The starting design is a nanobody (VHH) modelled against a largely helical face of a GIY-YIG domain-containing protein from Pseudomonadota, with all three CDR loops making contact.

Target sequence: MTSDQQGGWVYIMADRYRGTMYVGVTANLAARIHQHRLGEGSDFCTRYGLVHLVWAEHADDIASCIEHEKRLKRWRRQWKFDLIERANPDWRDMFDTLA

Starting nanobody: QVQLVESGGGLVQPGGSLRLSCAASGFSGVPFRVYALGWFRQAPGQGLEAVAAIDIFGSSTYYADSVKGRFTISRDNSKNTLYLQMNSLRAEDTAVYYCAASGGIRLSSSSSANYWGQGTLVTVSS

Predicted complex (target, then binder):
Amino acid sequence: MTSDQQGGWVYIMADRYRGTMYVGVTANLAARIHQHRLGEGSDFCTRYGLVHLVWAEHADDIASCIEHEKRLKRWRRQWKFDLIERANPDWRDMFDTLA
Amino acid sequence: QVQLVESGGGLVQPGGSLRLSCAASGFSGVPFRVYALGWFRQAPGQGLEAVAAIDIFGSSTYYADSVKGRFTISRDNSKNTLYLQMNSLRAEDTAVYYCAASGGIRLSSSSSANYWGQGTLVTVSS
Repeated sequence: MTSDQQGGWVYIMADRYRGTMYVGVTANLAARIHQHRLGEGSDFCTRYGLVHLVWAEHADDIASCIEHEKRLKRWRRQWKFDLIERANPDWRDMFDTLA
Repeated sequence: QVQLVESGGGLVQPGGSLRLSCAASGFSGVPFRVYALGWFRQAPGQGLEAVAAIDIFGSSTYYADSVKGRFTISRDNSKNTLYLQMNSLRAEDTAVYYCAASGGIRLSSSSSANYWGQGTLVTVSS
């Protein structure tokens, strides 16, 4: 078990299977994804309808998450597909329990 | 299913060098590049020690203090292979060396490893 007070999440939002992707970081994943669904999270996500959480990983400190976010933003699109599909091959919304 | 097979161990004199390899297979539909990797070792009568780790981005994220400057971890995603270049070997480096893989971005401890090889023996003796 790690301290959760200094931790964070790096995550990927998408609109559909292998669609448009947004990489983000947050200290509170549930709250942030809720914001995205309300169109209050990111102008990019709102413009392109990115409301599905398709990948996320926790780290013990937010600085690590920010570094990971920067690295993932530079990754090839195909490599992000591989990363997501490691655990979520169908790109299902991982956060949506209301479906 | 993921299989990791180490090779390159053996007997070497102090000050010598060895390169360990870990060949990975069985990543059904999930490529090697998205697994974090590392090397661990266990000397006779000792616990497991983390030696070095490399993340999914290809950056080395850990070296034990006892091996810094002497060992280099690297990966070749095109060959599904993890390497450990060991230079300036000492008797204290004698151990069974294990390759490990994790489904995270980085491998932070032995408890975060999901897959393990069977090990390769390195003996450093004059």

Residues are numbered sequentially along each chain, not by an antibody scheme. The binder's CDR1 lies against target Trp75 and the helix carrying Trp79, Asp82, Leu83 and Arg86. CDR2 meets the target stretch from His68 to Trp75, while CDR3 reaches His68, Arg86 and the strand residues Trp55 and Glu57.

Each variant is compared with the parent sequence, meaning the best design so far. All structures, and every gain, loss or neutral effect, are computed estimates rather than measurements.

In CDR2, Phe57 rests against target His68, Arg71, Leu72 and Trp75, and its backbone hydrogen-bonds to Arg71. What does F57R do?

Result: The variant is predicted to bind worse. It cannot be placed reliably on the target, but arginine plausibly suffers from replacing an aromatic ring with a positive charge near target Arg71.

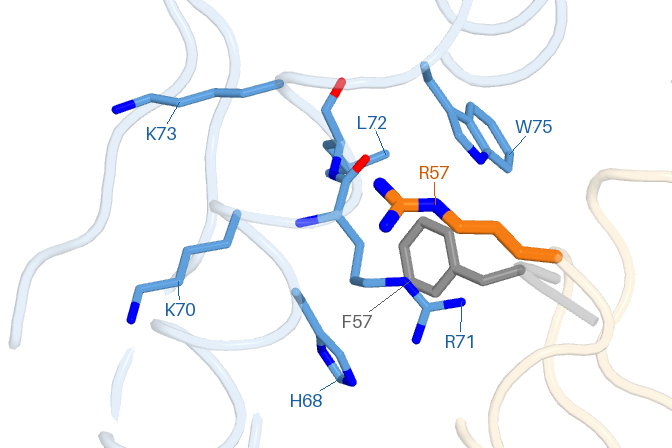
F57R laid onto the parent's pose, with the old side chain gray, the new one orange and target residues including His68, Arg71, Leu72 and Trp75 blue. Here and below, any dashes link polar atoms that lie close in one sampled model; the text goes by what most predictions agree on, which may be fewer bonds.

Ile105 in CDR3 sits against target Trp55, Glu57 and His68, with a backbone hydrogen bond to Glu57. How does I105M fare?

Result: Predicted affinity is lower, and the binding geometry is uncertain. Both residues are hydrophobic, so isoleucine's particular shape may matter here.

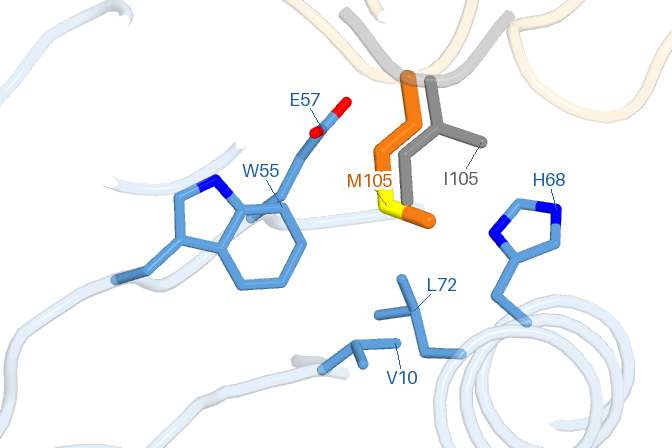
I105M among target Val10, Trp55, Glu57, His68 and Leu72.

F57Y adds a hydroxyl to the binder ring that touches target His68, Arg71, Leu72 and Trp75. What follows?

Result: This variant is predicted to bind worse, with no dependable model of its contacts. The ring survives, so the cost may come from a polar tip that finds no partner.

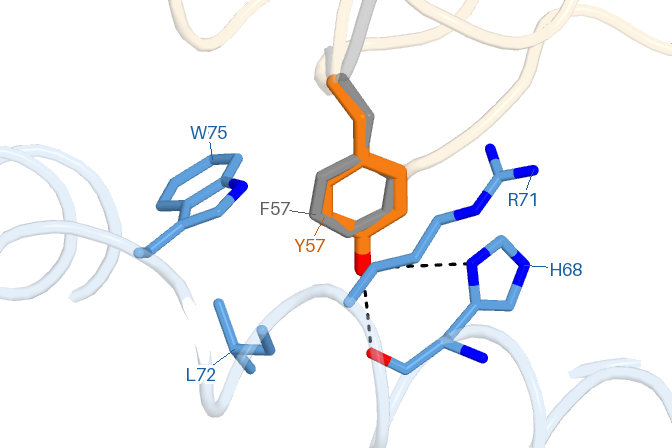
F57Y beside target His68, Arg71, Leu72 and Trp75.

Val30 in CDR1 leans on target Arg86. What happens when V30G removes its side chain?

Result: Predicted affinity is higher, and V30G enters the parent sequence. Gly30 has no consistent contact with the target, so its contacts do not explain the gain. Glycine's flexibility may let the loop settle more comfortably.

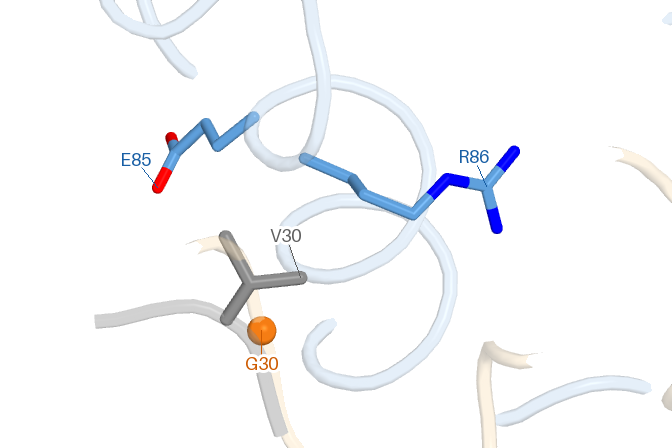
V30G near target Glu85 and Arg86.

In this new parent sequence, Arg33 of CDR1 lies against target Trp75 and Trp79. How does R33F compare?

Result: It is predicted to bind far worse, and no clear binding arrangement emerges. Arginine can hold its flat, charged end against a tryptophan ring, a cation–π interaction that would be lost with phenylalanine.

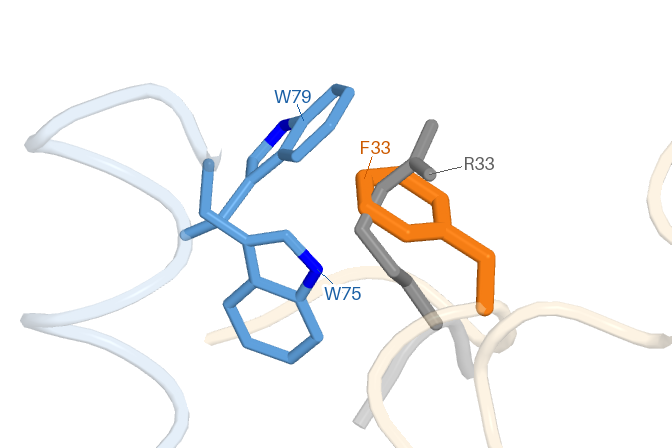
R33F next to target Trp75 and Trp79.

Ser59 in CDR2 forms a hydrogen bond with target Arg71. What is the effect of S59D?

Result: The variant is predicted to bind better, so S59D is carried forward with V30G. Asp59 forms a salt bridge with Arg71, and adding charge attraction to an existing polar contact probably accounts for the gain.

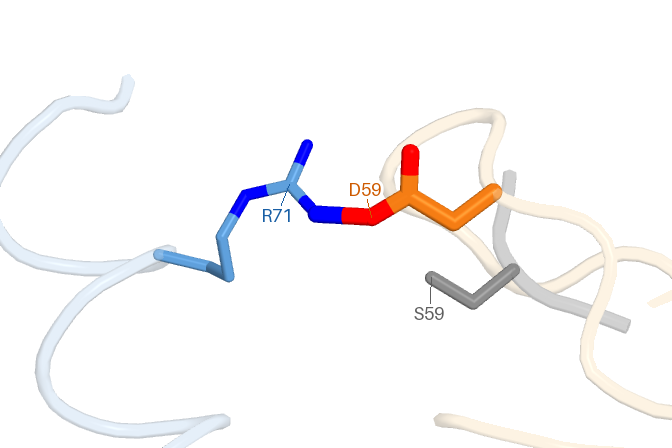
S59D with target Arg71.

Binder Arg33 now rests on target Trp79. What does an aliphatic replacement, R33L, do?

Result: Predicted affinity is far lower, and the variant's placement is unresolved. With both leucine and phenylalanine faring poorly, hydrophobic bulk seems no substitute for arginine's charge and reach.

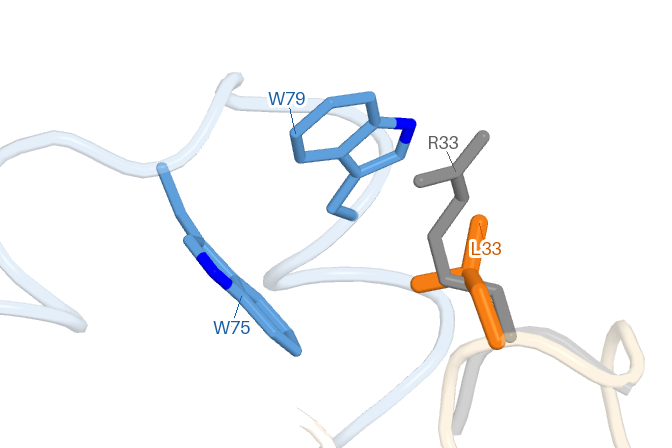
R33L beside target Trp75 and Trp79.

Gly104 in CDR3 only grazes target Glu57 and Arg86. How does G104R fare?

Result: Predicted affinity is higher, and G104R joins the parent sequence. Arg104 lies against target Glu57 and hydrogen-bonds to the backbone of target His58. The long side chain likely helps by reaching this strand, where the acidic glutamate suits a positive neighbour.

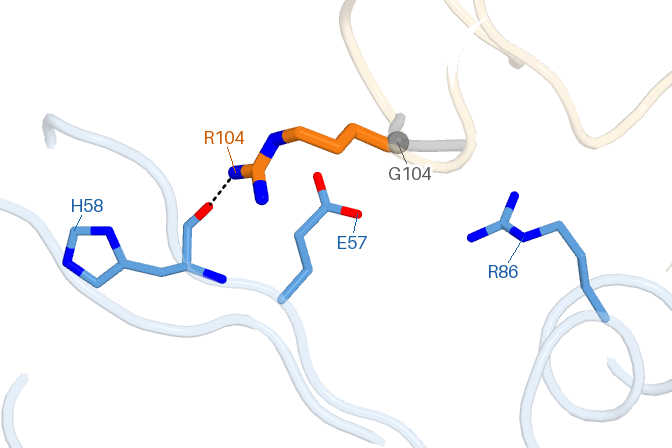
G104R with target Glu57, His58 and Arg86.

With Arg104 in place, binder Arg33 still contacts target Trp79. What does R33F do in this background?

Result: Once again it is predicted to bind far worse, without a trustworthy model of the complex. The added CDR3 contacts apparently cannot make up for losing Arg33.

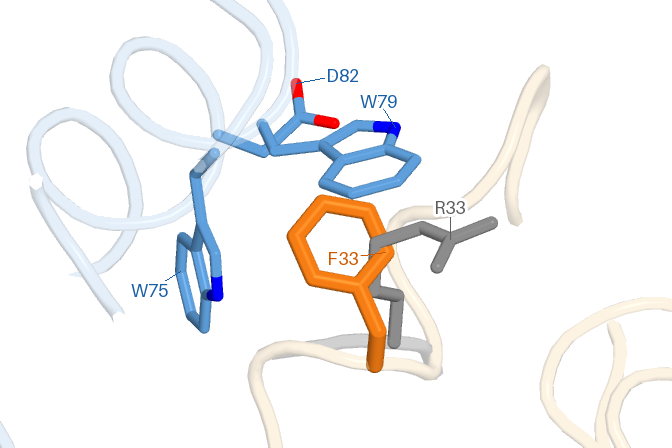
R33F near target Trp75, Trp79 and Asp82.

Arg106 in CDR3 makes only glancing contact with target Glu57, Ser64 and His68. What comes of R106Y?

Result: The variant is predicted to bind worse, although Tyr106 settles against target Ala59 and His68. These contacts do not explain the loss. Arginine's charge may be useful near the acidic target Glu57 even without close packing.

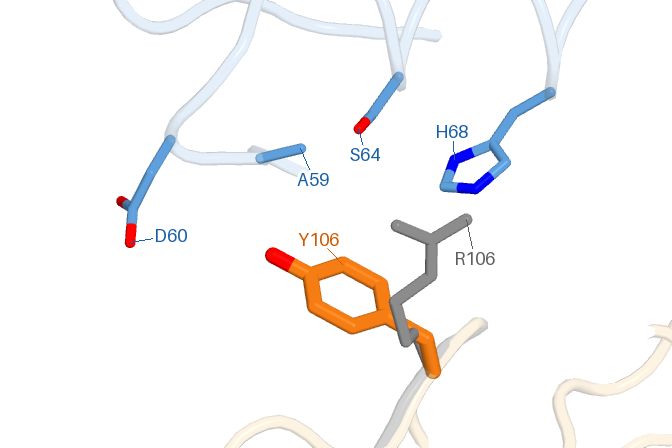
R106Y among target Ala59, Asp60, Ser64 and His68.

Binder Phe57 continues to touch target His68, Arg71, Leu72 and Trp75. How does the larger ring system of F57W compare?

Result: Predicted affinity is about the same, and the parent sequence keeps Phe57. Trp57 touches the same residues and adds a hydrogen bond to His68, for no clear net benefit. The site seems to accept a broad aromatic face, with tryptophan's ring NH perhaps better placed than tyrosine's hydroxyl.

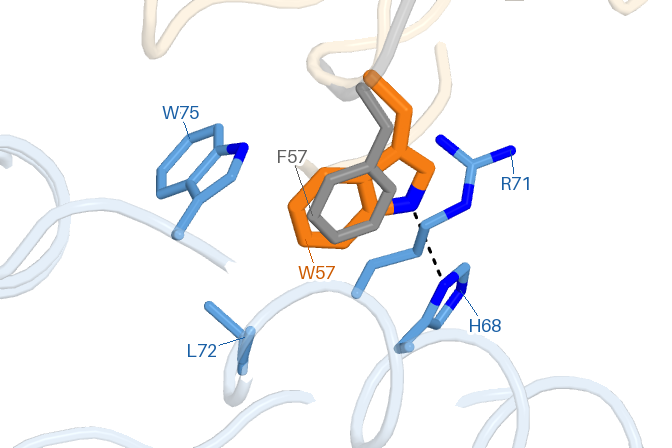
F57W against target His68, Arg71, Leu72 and Trp75.

I105F puts a ring where binder Ile105 meets target Trp55, Glu57 and His68. What is the outcome?

Result: This variant is predicted to bind far worse. Phe105 retains those neighbours and the backbone hydrogen bond to Glu57, and also reaches target Val10. The contacts alone give no reason for the drop, though the bulkier ring may fit awkwardly.

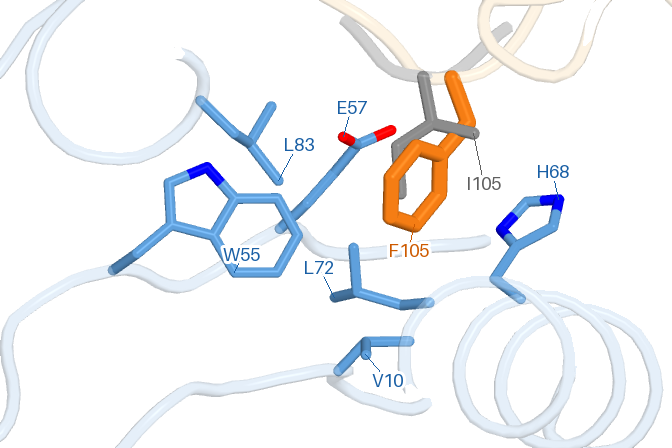
I105F with target Val10, Trp55, Glu57, His68, Leu72 and Leu83.

Ile56 in CDR2 is tucked against target Trp75. What does I56Y do?

Result: Predicted affinity is far lower. Tyr56 touches target His68, Trp75 and Leu83 and hydrogen-bonds to His68, while binder Asp55 gains a salt bridge with target Arg71. However, binder Arg104 loses its hydrogen bond to target His58, and binder Ile105 loses contact with target Trp55. The larger residue probably shifts the nanobody at the expense of CDR3.

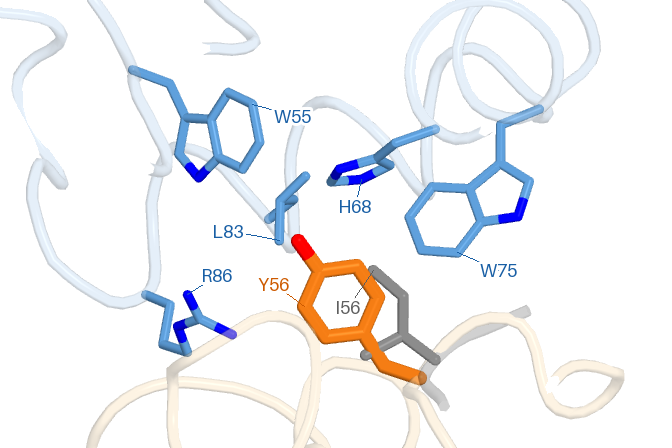
I56Y among target Trp55, His68, Trp75, Leu83 and Arg86.

Gly103 in CDR3 hydrogen-bonds through its backbone to target Arg86. What happens with G103Q?

Result: The variant is predicted to bind about as well as the parent sequence, which retains Gly103. Gln103 preserves the bond and also rests against Arg86, suggesting that the backbone contact matters more than the added side chain.

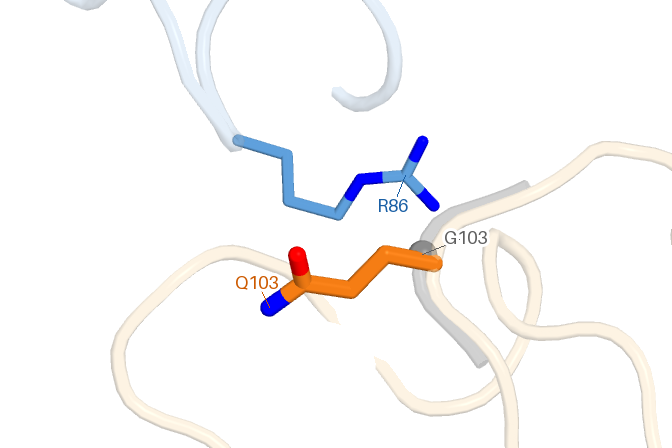
G103Q beside target Arg86.

I105L moves a branch of the binder side chain that touches target Trp55, Glu57 and His68. How does this isomer fare?

Result: Predicted affinity is lower. Leu105 has the same partners and the same backbone hydrogen bond, leaving the difference unexplained by contacts. Taken with methionine and phenylalanine, it suggests a preference for isoleucine's branching close to the backbone.

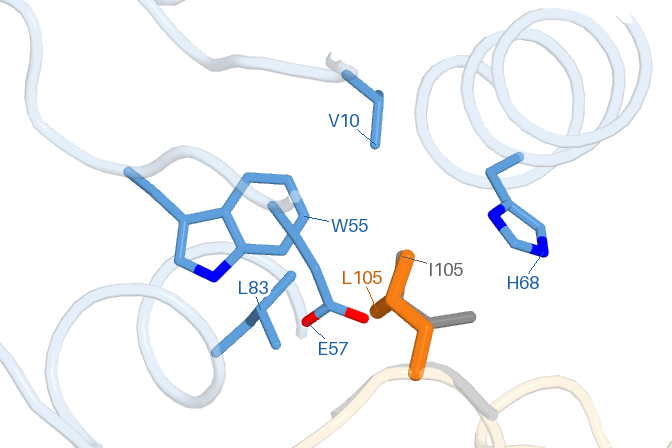
I105L with target Val10, Trp55, Glu57, His68 and Leu83.

F57L places an aliphatic side chain where binder Phe57 meets target His68, Arg71, Leu72 and Trp75. What is its effect?

Result: It is predicted to bind far worse. Leu57 touches target Trp75 and Trp79, giving up His68, Arg71 and Leu72. Binder Asp55 gains a salt bridge with target Arg71, but binder Arg106 also comes near that positive charge. Without the ring, the nanobody appears to slip into a less favorable position.

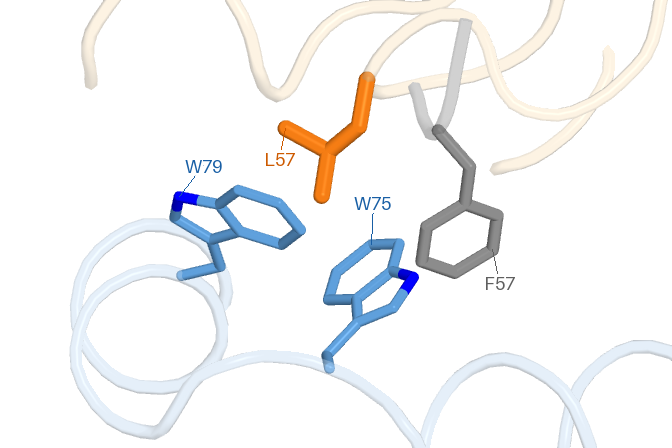
F57L with the parent binder laid onto the new pose, showing target Trp75 and Trp79.

The best design overall is V30G/S59D/G104R. It is predicted to bind far better than the starting design, and its interface is modelled with confidence.

Final nanobody: QVQLVESGGGLVQPGGSLRLSCAASGFSGGPFRVYALGWFRQAPGQGLEAVAAIDIFGDSTYYADSVKGRFTISRDNSKNTLYLQMNSLRAEDTAVYYCAASGRIRLSSSSSANYWGQGTLVTVSS

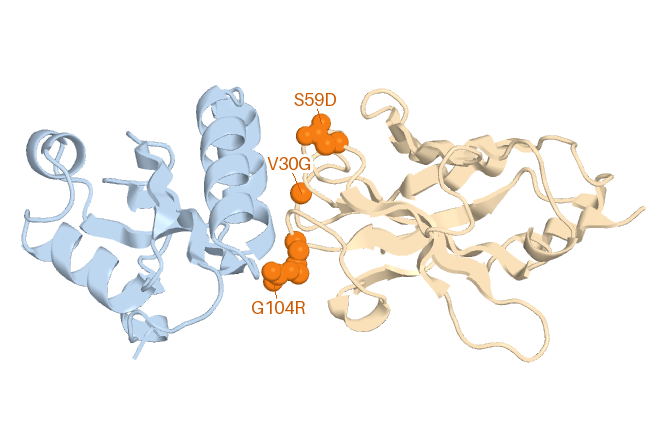
The whole final complex, with the target pale blue, the binder pale orange and the V30G/S59D/G104R changes as orange spheres.

Against this target, the predictions favor a binder that engages the helices and the neighbouring strand together. In CDR1, they favor arginine at 33 against target Trp79 and glycine over valine at 30. Binder Pro31, Val34 and Tyr35, which are not varied, cover target Trp75, Asp82, Leu83 and Arg86.

In CDR2, the preferred residues are isoleucine at 56 against target Trp75, phenylalanine or tryptophan at 57 across the patch from His68 to Trp75, and aspartate at 59 to pair with target Arg71, despite the like charge of target Glu67 nearby. In CDR3, they are arginine at 104 and isoleucine at 105 along the target strand, with arginine over tyrosine at 106. Position 103 accepts glycine or glutamine, both keeping the backbone bond to target Arg86.

The predictions argue against phenylalanine or leucine at binder position 33, tyrosine at 56, arginine, tyrosine or leucine at 57, and even close hydrophobic substitutes at 105. Matching shape and charge appears to matter more here than simply touching more of the target.